# Mutations in a nanobody designed against dihydroneopterin aldolase

The target was dihydroneopterin aldolase from a Pelagibacteraceae bacterium.

Target sequence: MKFFIEIEELKVDTIIGVFEEERLKPQTILISIKCQLDIDHNQDLDNIENVTSYSDIKNEIIKFVSASQYKTLEKLITDLKKQLDDKFPIQIEKLEINKIEIAKKYNAKKVSVSI

Starting nanobody, numbered sequentially along the chain: QVQLQESGGGLVQAGGSLRLSCAASGHTSGVHITGWFRQAPGKEREFVGAIKRINGSTSYADSVKDRFTISRDNAKNTVYLEMNNLKPEDTAVYYCAATKIPRISRLTEGDFAYWGQGTQVTVSS

Computed backbone of the complex, before any changes:
């Protein structure tokens, strides 16, 4: 039996982008992740010490991204994936970052990078 | 209880390559990370690198970065250490080790609960 955590469109404020106005103040971006958990089936799953919680993953995403000042989504998502892979016993199946403000500016539904 | 068995050690000339294997058996559920350590004669055992089982995340000591590669085959419960451009200072007994700690960064020898017997690697001039 495989378990997955999915967090869709987590709102995080960060400095992201190359334009001068983007360097001066944070903007809200949306982060979506789906990942498989590495579960020790020999342990009691009702014991929270034995299971990576979705709160731990959410908190790490917010901590990493809100403290960052990347110019490109590609570098941000690459480094975020590495941070999560290094810290947690997970296999990421989807990671997506959606830039809300640029989508509005382009009159587009979504402008995003995903892996 | 987890048992680890290294293989693939031997004598190789400087500039050569060698691949070590670490086969795991027993109760491997919940083991997140397999690491490699080495101990040269008269020196303390030192970290070489590690790999996380589920996602392939790796960490390497600076002295072997860009020369050594760790990979895994989860179907065989086996981790590999590919050593390229070998130097005489790489001569050591190489040990594989395993831990239930999921964090791959800042791992120390004391974080690993399970150890193999070691395999000798000798690099000649």
């Amino acid at each position: 039996m495989k378990f997955f955590i999915e967090i869709e469109e987590l709102k995080v404020d960060t400095i992201i982008g190359v334009f001068e106005e983007e360097r001066l103040k944070p903007q809200t971006i949306l982060i979506s992740i789906k990942c498989q958990l590495d579960i020790d089936h020999n342990q009691d799953l009702d014991n929270i010490e034995n299971v990576t919680s979705y709160s731990d993953i959410k908190n790490e995403i917010i901590k990493f991204v809100s403290a960052s000042q990347y110019k490109t989504l590609e570098k941000l998502i690459t480094d975020l994936k590495k941070q999560l892979d290094d810290k947690f016993p997970i296999q990421i199946e989807k990671l997506e970052i959606n830039k809300i403000e640029i989508a509005k500016k382009y009159n587009a539904k979504k402008v995003s990078v995903s892996i | 209880q987890v048992q680890l068995q290294e293989s693939g050690g031997g004598l190789v000339q400087a500039g050569g390559s060698l691949r070590l294997s670490c086969a795991a058996s027993g109760h491997t559920s919940g083991v997140h990370i397999t690491g490699w350590f080495r101990q040269a004669p008269g020196k303390e055992r030192e970290f070489v690198g590690a790999i996380k089982r589920i996602n392939g995340s790796t960490s390497y000591a600076d002295s072997v970065k860009d020369r050594f590669t760790i990979s895994r085959d989860n179907a065989k419960n086996t981790v590999y250490l590919e050593m390229n451009n070998l130097k005489p200072e790489d001569t050591a007994v190489y040990y594989c080790a395993a831990t239930k700690i999921p964090r791959i960064s800042r791992l120390t020898e004391g974080d690993f609960a399970y150890w193999g017997q070691g395999t000798q690697v000798t690099v000649s001039s």

All structures and outcomes described here were predicted by a model, and none was measured experimentally.

## Lys52Trp + Pro102Thr

In the starting nanobody, the first parent sequence, Lys52 of CDR2 hydrogen-bonded to the backbone of target Asp85, Asp86 and Phe88, and Pro102 of CDR3 rested on target Pro89. Replacing both was computed to be strongly unfavorable, and no reliable complex emerged. A lysine amine can serve several backbone carbonyls at a helix end, which tryptophan cannot, although Pro102Thr may also have contributed.

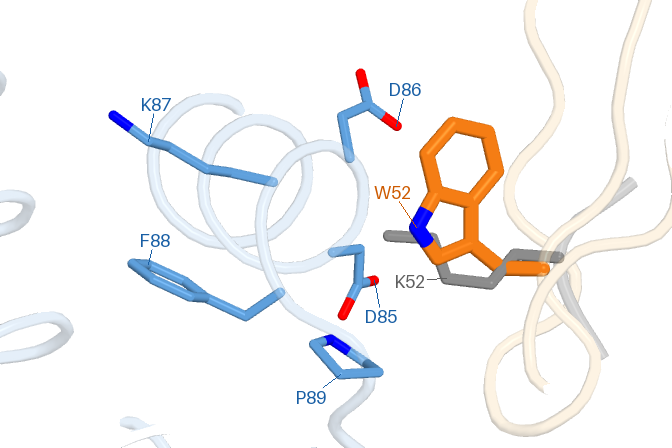
Lys52Trp beside target Asp85, Asp86 and Phe88, with the old side chain in gray, the new one in orange and target residues in blue. Throughout, dashed lines are the polar contacts of just the one model drawn; the text follows the consensus of the predictions, so the two can differ.

## Ser57Arg + Pro102Ala + Arg103Ile

Ser57 of CDR2 lay against target Asp85 and hydrogen-bonded to Asp86. In CDR3, Pro102 touched target Pro89, while Arg103 grazed target Asp86 and Lys87. The mutant was a predicted loss.

Ala102 kept the contact with target Pro89, Ile103 met target Lys87, and binder His27 gained a hydrogen bond to target Asn42. Arg57 formed a salt bridge with target Asp86 but also pressed against target Lys82. That like-charge approach may have outweighed the new contacts, though it was not tested alone.

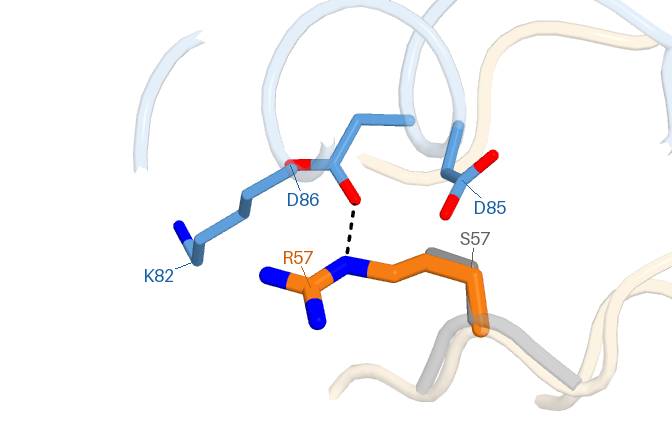
Ser57Arg with target Lys82, Asp85 and Asp86.

## His27Asn

His27 of CDR1 had no persistent contact with the target in the parent sequence. Changing it to asparagine was computed to be favorable, and this mutant became the parent sequence. Asn27 hydrogen-bonded to target Asn42. An amide can both donate and accept hydrogen bonds, which probably suited this polar loop.

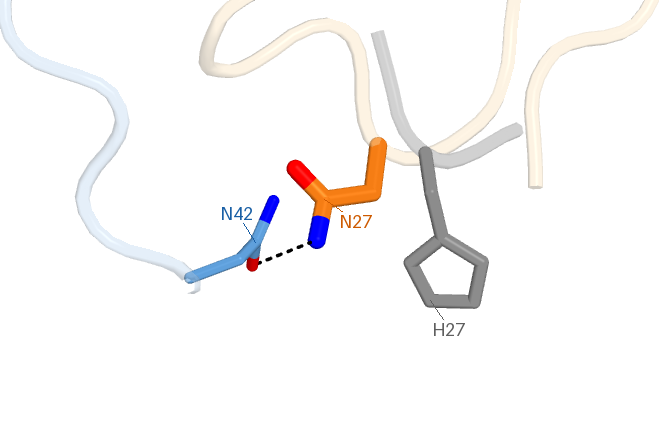
His27Asn with target Asn42.

## Gly30Ser + Ile104Leu

Gly30 of CDR1 only brushed target Ile39 and Asp40. Ile104 of CDR3 lay against target Asp86, and their backbones shared a hydrogen bond. The pair produced a large predicted loss, with no dependable binding pose. Moving the side-chain branch at position 104 may have disturbed that backbone pairing, but the mutant did not separate the two mutations.

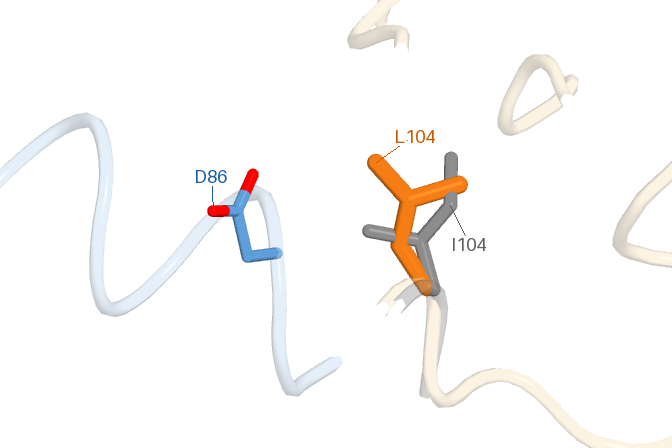
Ile104Leu, overlaid on the parent's pose, with target Asp86.

## Pro102Arg

This mutation placed a long, charged side chain where Pro102 had leaned on target Pro89. It was computed to be highly unfavorable. Arg102 still touched target Pro89 and added a hydrogen bond to the backbone of target Glu49, so the contacts did not explain the result. The site may favor a compact residue.

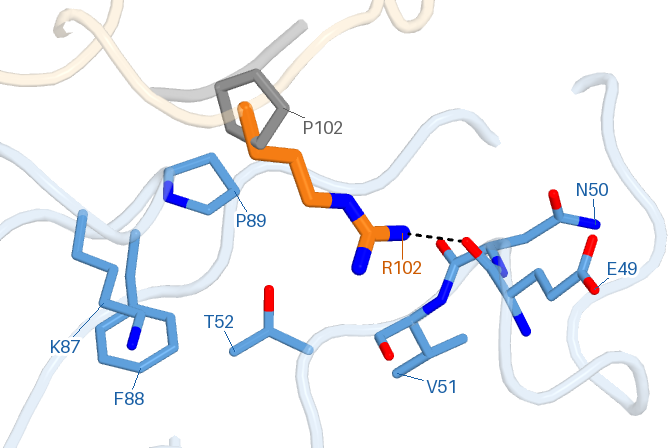
Pro102Arg with target Glu49, Pro89 and neighboring residues.

## Gly30Asp

Gly30, at the edge of target Ile39 and Asp40, was changed to aspartate. A large predicted loss followed, and the nanobody could not be placed with confidence. The new carboxylate would have sat near target Asp40, making repulsion a plausible cause.

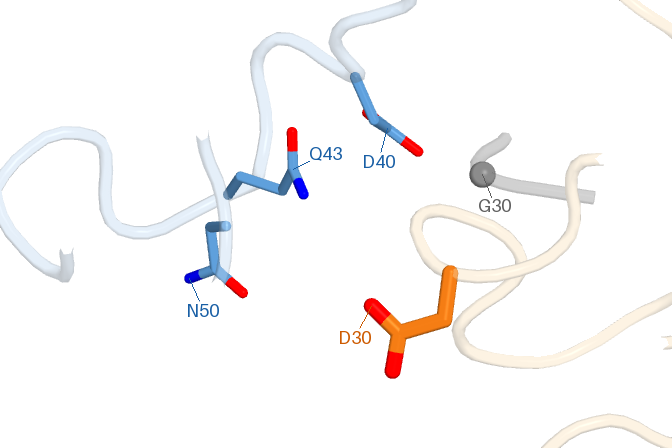
Gly30Asp with target Asp40, Gln43 and Asn50.

## Asn55Ala + Ile104Glu

Asn55 of CDR2 hydrogen-bonded to the backbone of target Asp85 and Ile90, while Ile104 paired with target Asp86. This mutant was computed to be strongly unfavorable and had no reliable pose. Alanine cannot make side-chain hydrogen bonds, and glutamate would have brought a negative charge toward target Asp86. Either could have been responsible.

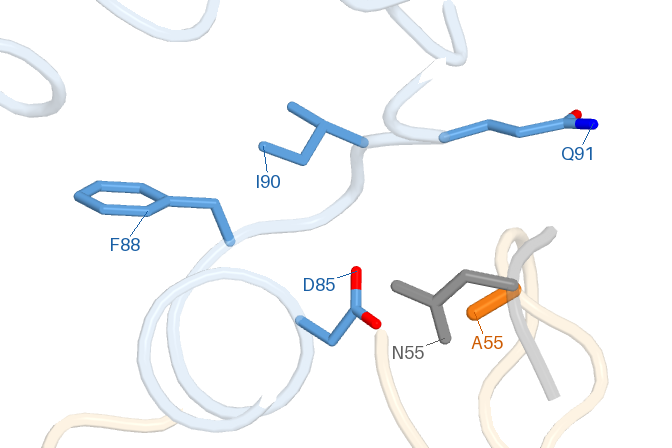
Asn55Ala with target Asp85, Phe88, Ile90 and Gln91.

## Val31Pro + Lys100Arg

Val31 of CDR1 made marginal contact with target Asp38, and Lys100 of CDR3 formed a salt bridge with target Asp40. The result was a large predicted loss, with the binding mode left uncertain. Arginine preserved the charge, so the cause may have been its bulkier tip or a restriction of the CDR1 backbone by proline.

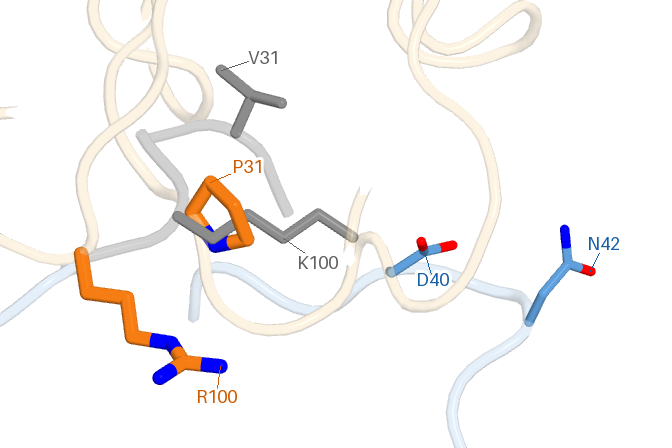
Lys100Arg and Val31Pro with target Asp40 and Asn42.

## Gly30Glu + Ile54Thr

Gly30 skirted target Ile39 and Asp40, whereas Ile54 of CDR2 was seated against target Asp38, Pro89, Ile90 and Gln91. Together, the substitutions were computed to be very unfavorable, and no credible complex formed. Threonine would have offered less nonpolar surface to that patch, and glutamate repeated the negative charge introduced by Gly30Asp.

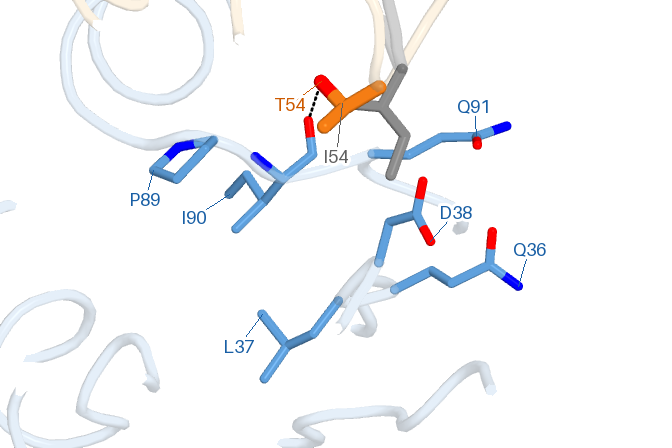
Ile54Thr with target Asp38, Pro89, Ile90 and Gln91.

## His32Thr + Ile54Leu + Asn55Trp

His32 of CDR1 hydrogen-bonded to target Asp38 and touched Pro89. Ile54 covered the same target residues and the adjoining strand, and Asn55 bonded to the backbone of target Asp85 and Ile90. Changing all three gave a large predicted loss and an unresolved pose. The shorter threonine, reshaped leucine and bulky tryptophan could each have spoiled a close fit.

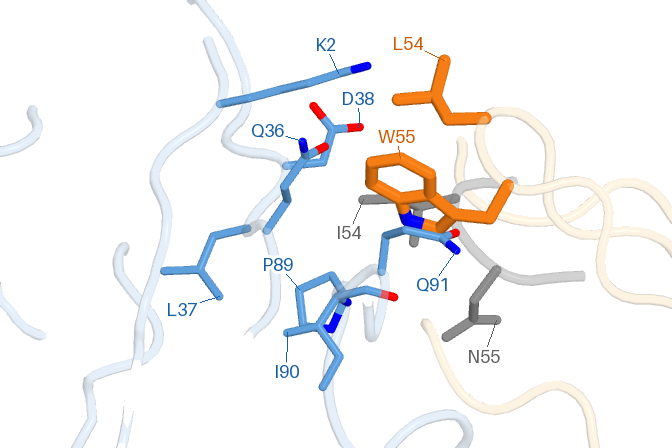
Asn55Trp and Ile54Leu with target Asp38, Pro89, Ile90 and Gln91.

## Arg103Tyr

Arg103 had only glancing contact with target Asp86 and Lys87. Tyrosine here was computed to be strongly unfavorable, leaving no trustworthy pose. The slight original contacts did not account for so large an effect; a rigid ring may have been hard to accommodate beside the target helix.

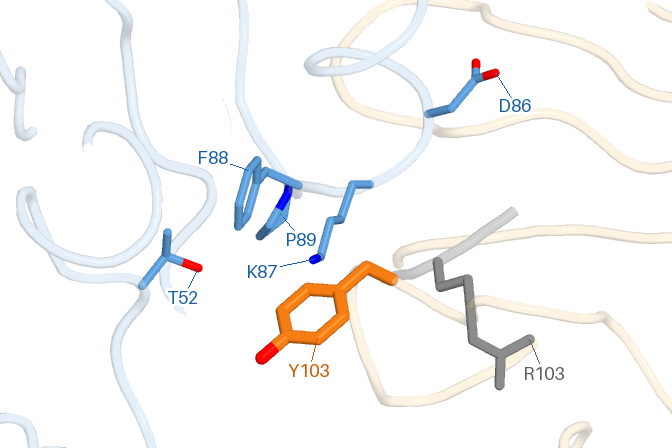
Arg103Tyr, overlaid on the parent's pose, with target Asp86, Lys87 and nearby residues.

## Arg53Lys

In the parent sequence, Arg53 of CDR2 formed a salt bridge with target Asp38. Lysine was computed to be roughly neutral and was not carried forward. Lys53 scarcely reached target Asp38, suggesting that the bridge contributed little or that a nearby positive charge was sufficient.

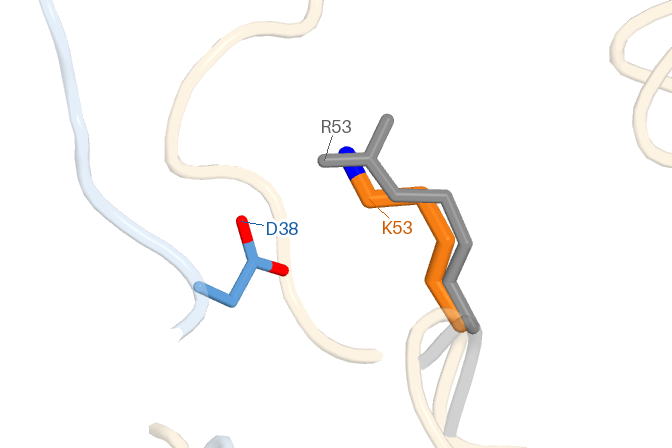
Arg53Lys with target Asp38.

## His32Glu + Lys52Leu + Lys100His

His32 hydrogen-bonded to target Asp38, Lys52 engaged the backbone of target Asp85, Asp86 and Phe88, and Lys100 paired with target Asp40. The triple mutant showed a large predicted loss and could not be positioned reliably. It removed two positive charges and added a negative one opposite an acidic surface, which probably harmed complementarity. Leucine also lacked the amine of Lys52.

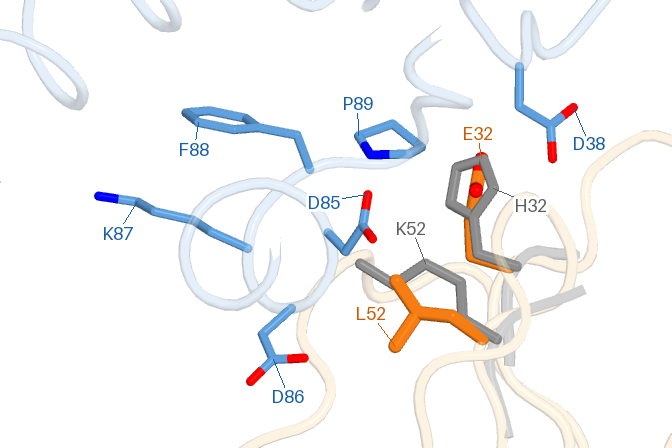
Lys52Leu and His32Glu, overlaid on the parent's pose, with target Asp38, Asp85, Asp86 and Phe88.

## Gly30Ser + Arg103Asp

Both original residues were peripheral, with Gly30 near target Ile39 and Asp40, and Arg103 near target Asp86 and Lys87. The combination was a predicted gain and became the parent sequence.

Ser30 only grazed target Asp40, while Asp103 settled against target Lys87. Reversing the charge beside that lysine may have helped, although no salt bridge appeared and neither mutation was tested alone. The gain came even though binder Ser29 lost a hydrogen bond to the backbone of target His41, and binder Lys100 lost its bridge to target Asp40. Because serine was tolerated here, Ile104Leu became the likelier cause of the Gly30Ser + Ile104Leu loss.

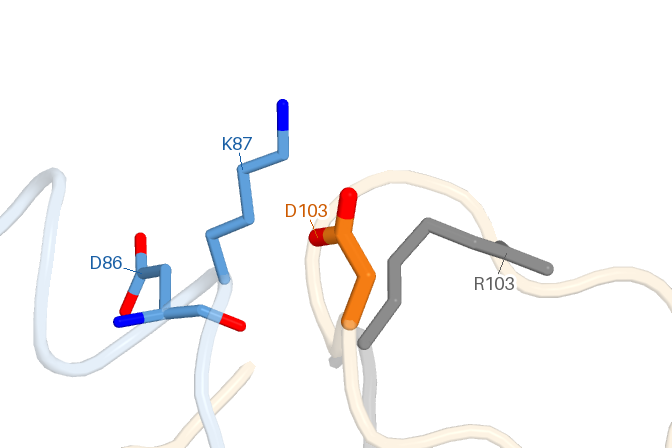
Arg103Asp with target Asp86 and Lys87.

## Ser30Asn + Asn55Ser + Pro102Asn

Ser30 lay at the margin of target Asp40, and Pro102 touched target Pro89. Asn55 bonded to the backbone of target Asp85 and Ile90 and rested on Gln91. This set was computed to be highly unfavorable, with no well-defined pose. Serine may have been too short to span the two backbone sites, though either new asparagine could also have interfered.

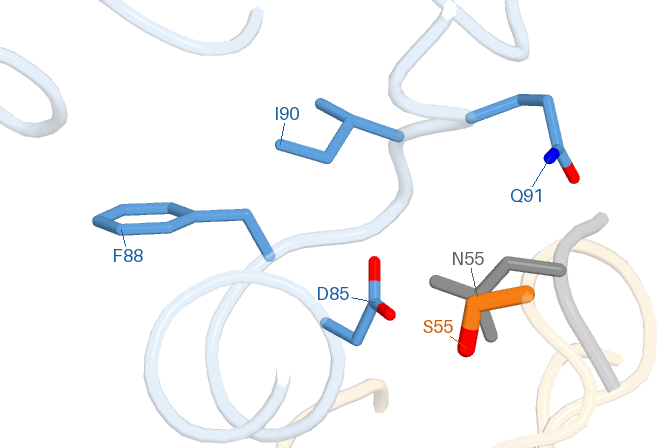
Asn55Ser with target Asp85, Phe88, Ile90 and Gln91.

## Ser105Arg

Ser105 of CDR3 made only slight contact with target Asp86. Arginine brought neither a clear predicted gain nor a loss, and the parent sequence was kept. Arg105 lay against target Asp86 but also approached target Lys87, so added contact and like-charge repulsion may have canceled.

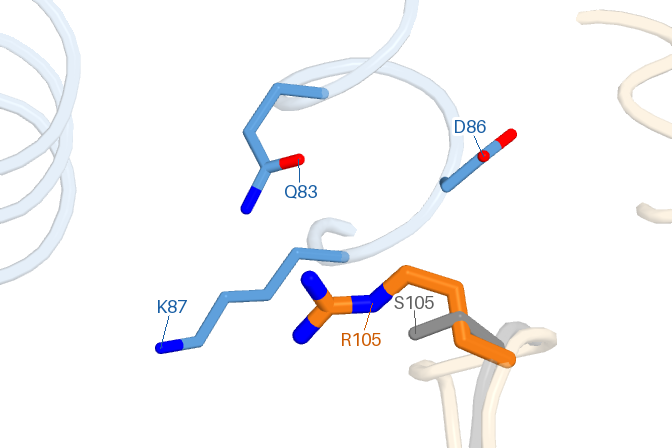
Ser105Arg with target Gln83, Asp86 and Lys87.

## Asn55Asp

This mutation exchanged the amide of Asn55, which bonded to the backbone of target Asp85 and Ile90, for a carboxylate of similar size. It caused a large predicted loss, and no convincing pose remained. Aspartate cannot donate a side-chain hydrogen bond and would have placed a negative charge beside target Asp85. The site therefore seemed to need the neutral amide, consistent with the mutants carrying alanine, tryptophan or serine there.

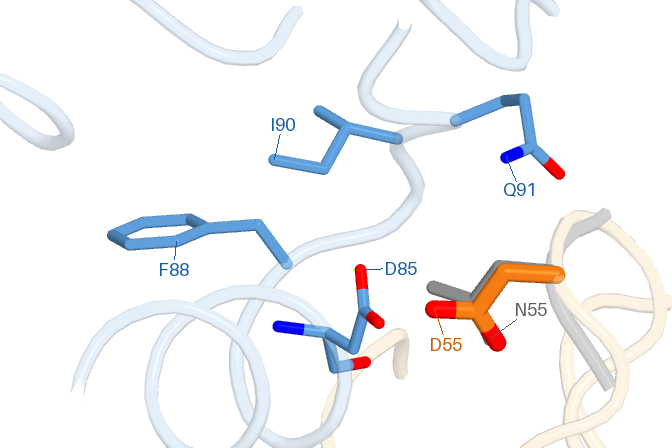
Asn55Asp, overlaid on the parent's pose, with target Asp85, Phe88, Ile90 and Gln91.

## Pro102Ala + Ser105Arg + Arg106Gly

Within CDR3, Pro102 touched target Pro89, Ser105 brushed target Asp86, and Arg106 had no lasting target contact. The mutant was computed to be favorable and replaced the parent sequence.

Ala102 retained the contact with target Pro89, Arg105 again lay against target Asp86 near Lys87, and Gly106 stayed clear of the target. Binder Lys52 gained packing against target Phe88. Since Ser105Arg alone was neutral, the gain apparently required at least one of the other mutations. Alanine and glycine may have let the loop settle more comfortably.

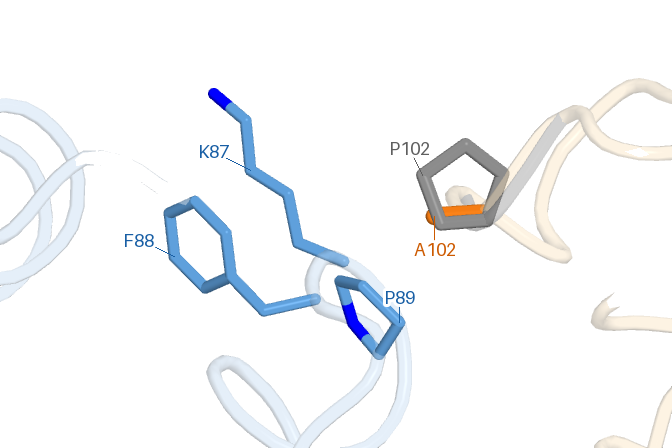
Pro102Ala with target Lys87, Phe88 and Pro89.

## The resulting design

The best design carried His27Asn + Gly30Ser + Pro102Ala + Arg103Asp + Ser105Arg + Arg106Gly. It represented a large predicted gain over the starting nanobody, and its interface was modelled with confidence.

Final sequence: QVQLQESGGGLVQAGGSLRLSCAASGNTSSVHITGWFRQAPGKEREFVGAIKRINGSTSYADSVKDRFTISRDNAKNTVYLEMNNLKPEDTAVYYCAATKIADIRGLTEGDFAYWGQGTQVTVSS

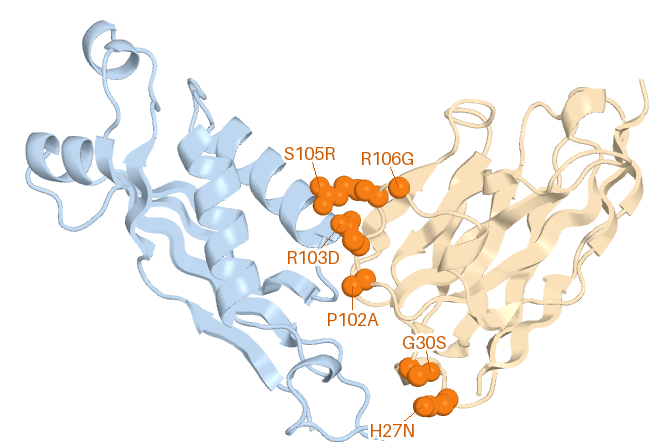
The final complex, with the target in pale blue, the binder in pale orange and side chains that differ from the start as orange spheres.

## What the predictions favored for this target

The modelled interface centered on target Asp85 to Gln91, running from a helix end into a strand, and on the loop bearing target Asp38, Asp40 and Asn42. The predictions favored keeping the binder's core: the Lys52 amine and Asn55 amide for the target backbone, nonpolar Ile54 and polar His32 over target Asp38 and Pro89, and Ile104 and small Ser57 against target Asp86. Of these, only Asn55 was mutated alone, so the evidence for the others was less direct.

Predicted gains came from the periphery. Binder Asn27 supplied an amide for target Asn42, alongside the existing bond from binder Ser29 to target Asp40. The favored combinations had a small neutral residue at binder position 30, compact alanine at 102, aspartate at 103 beside target Lys87, and arginine and glycine at 105 and 106.

The predictions argued against acidic residues at binder positions 30 and 55, arginine at 102, tyrosine at 103 and, less certainly, a positive charge at 57 near target Lys82. Overall, they favored preserving the hydrogen bonds to the target backbone over adding salt bridges.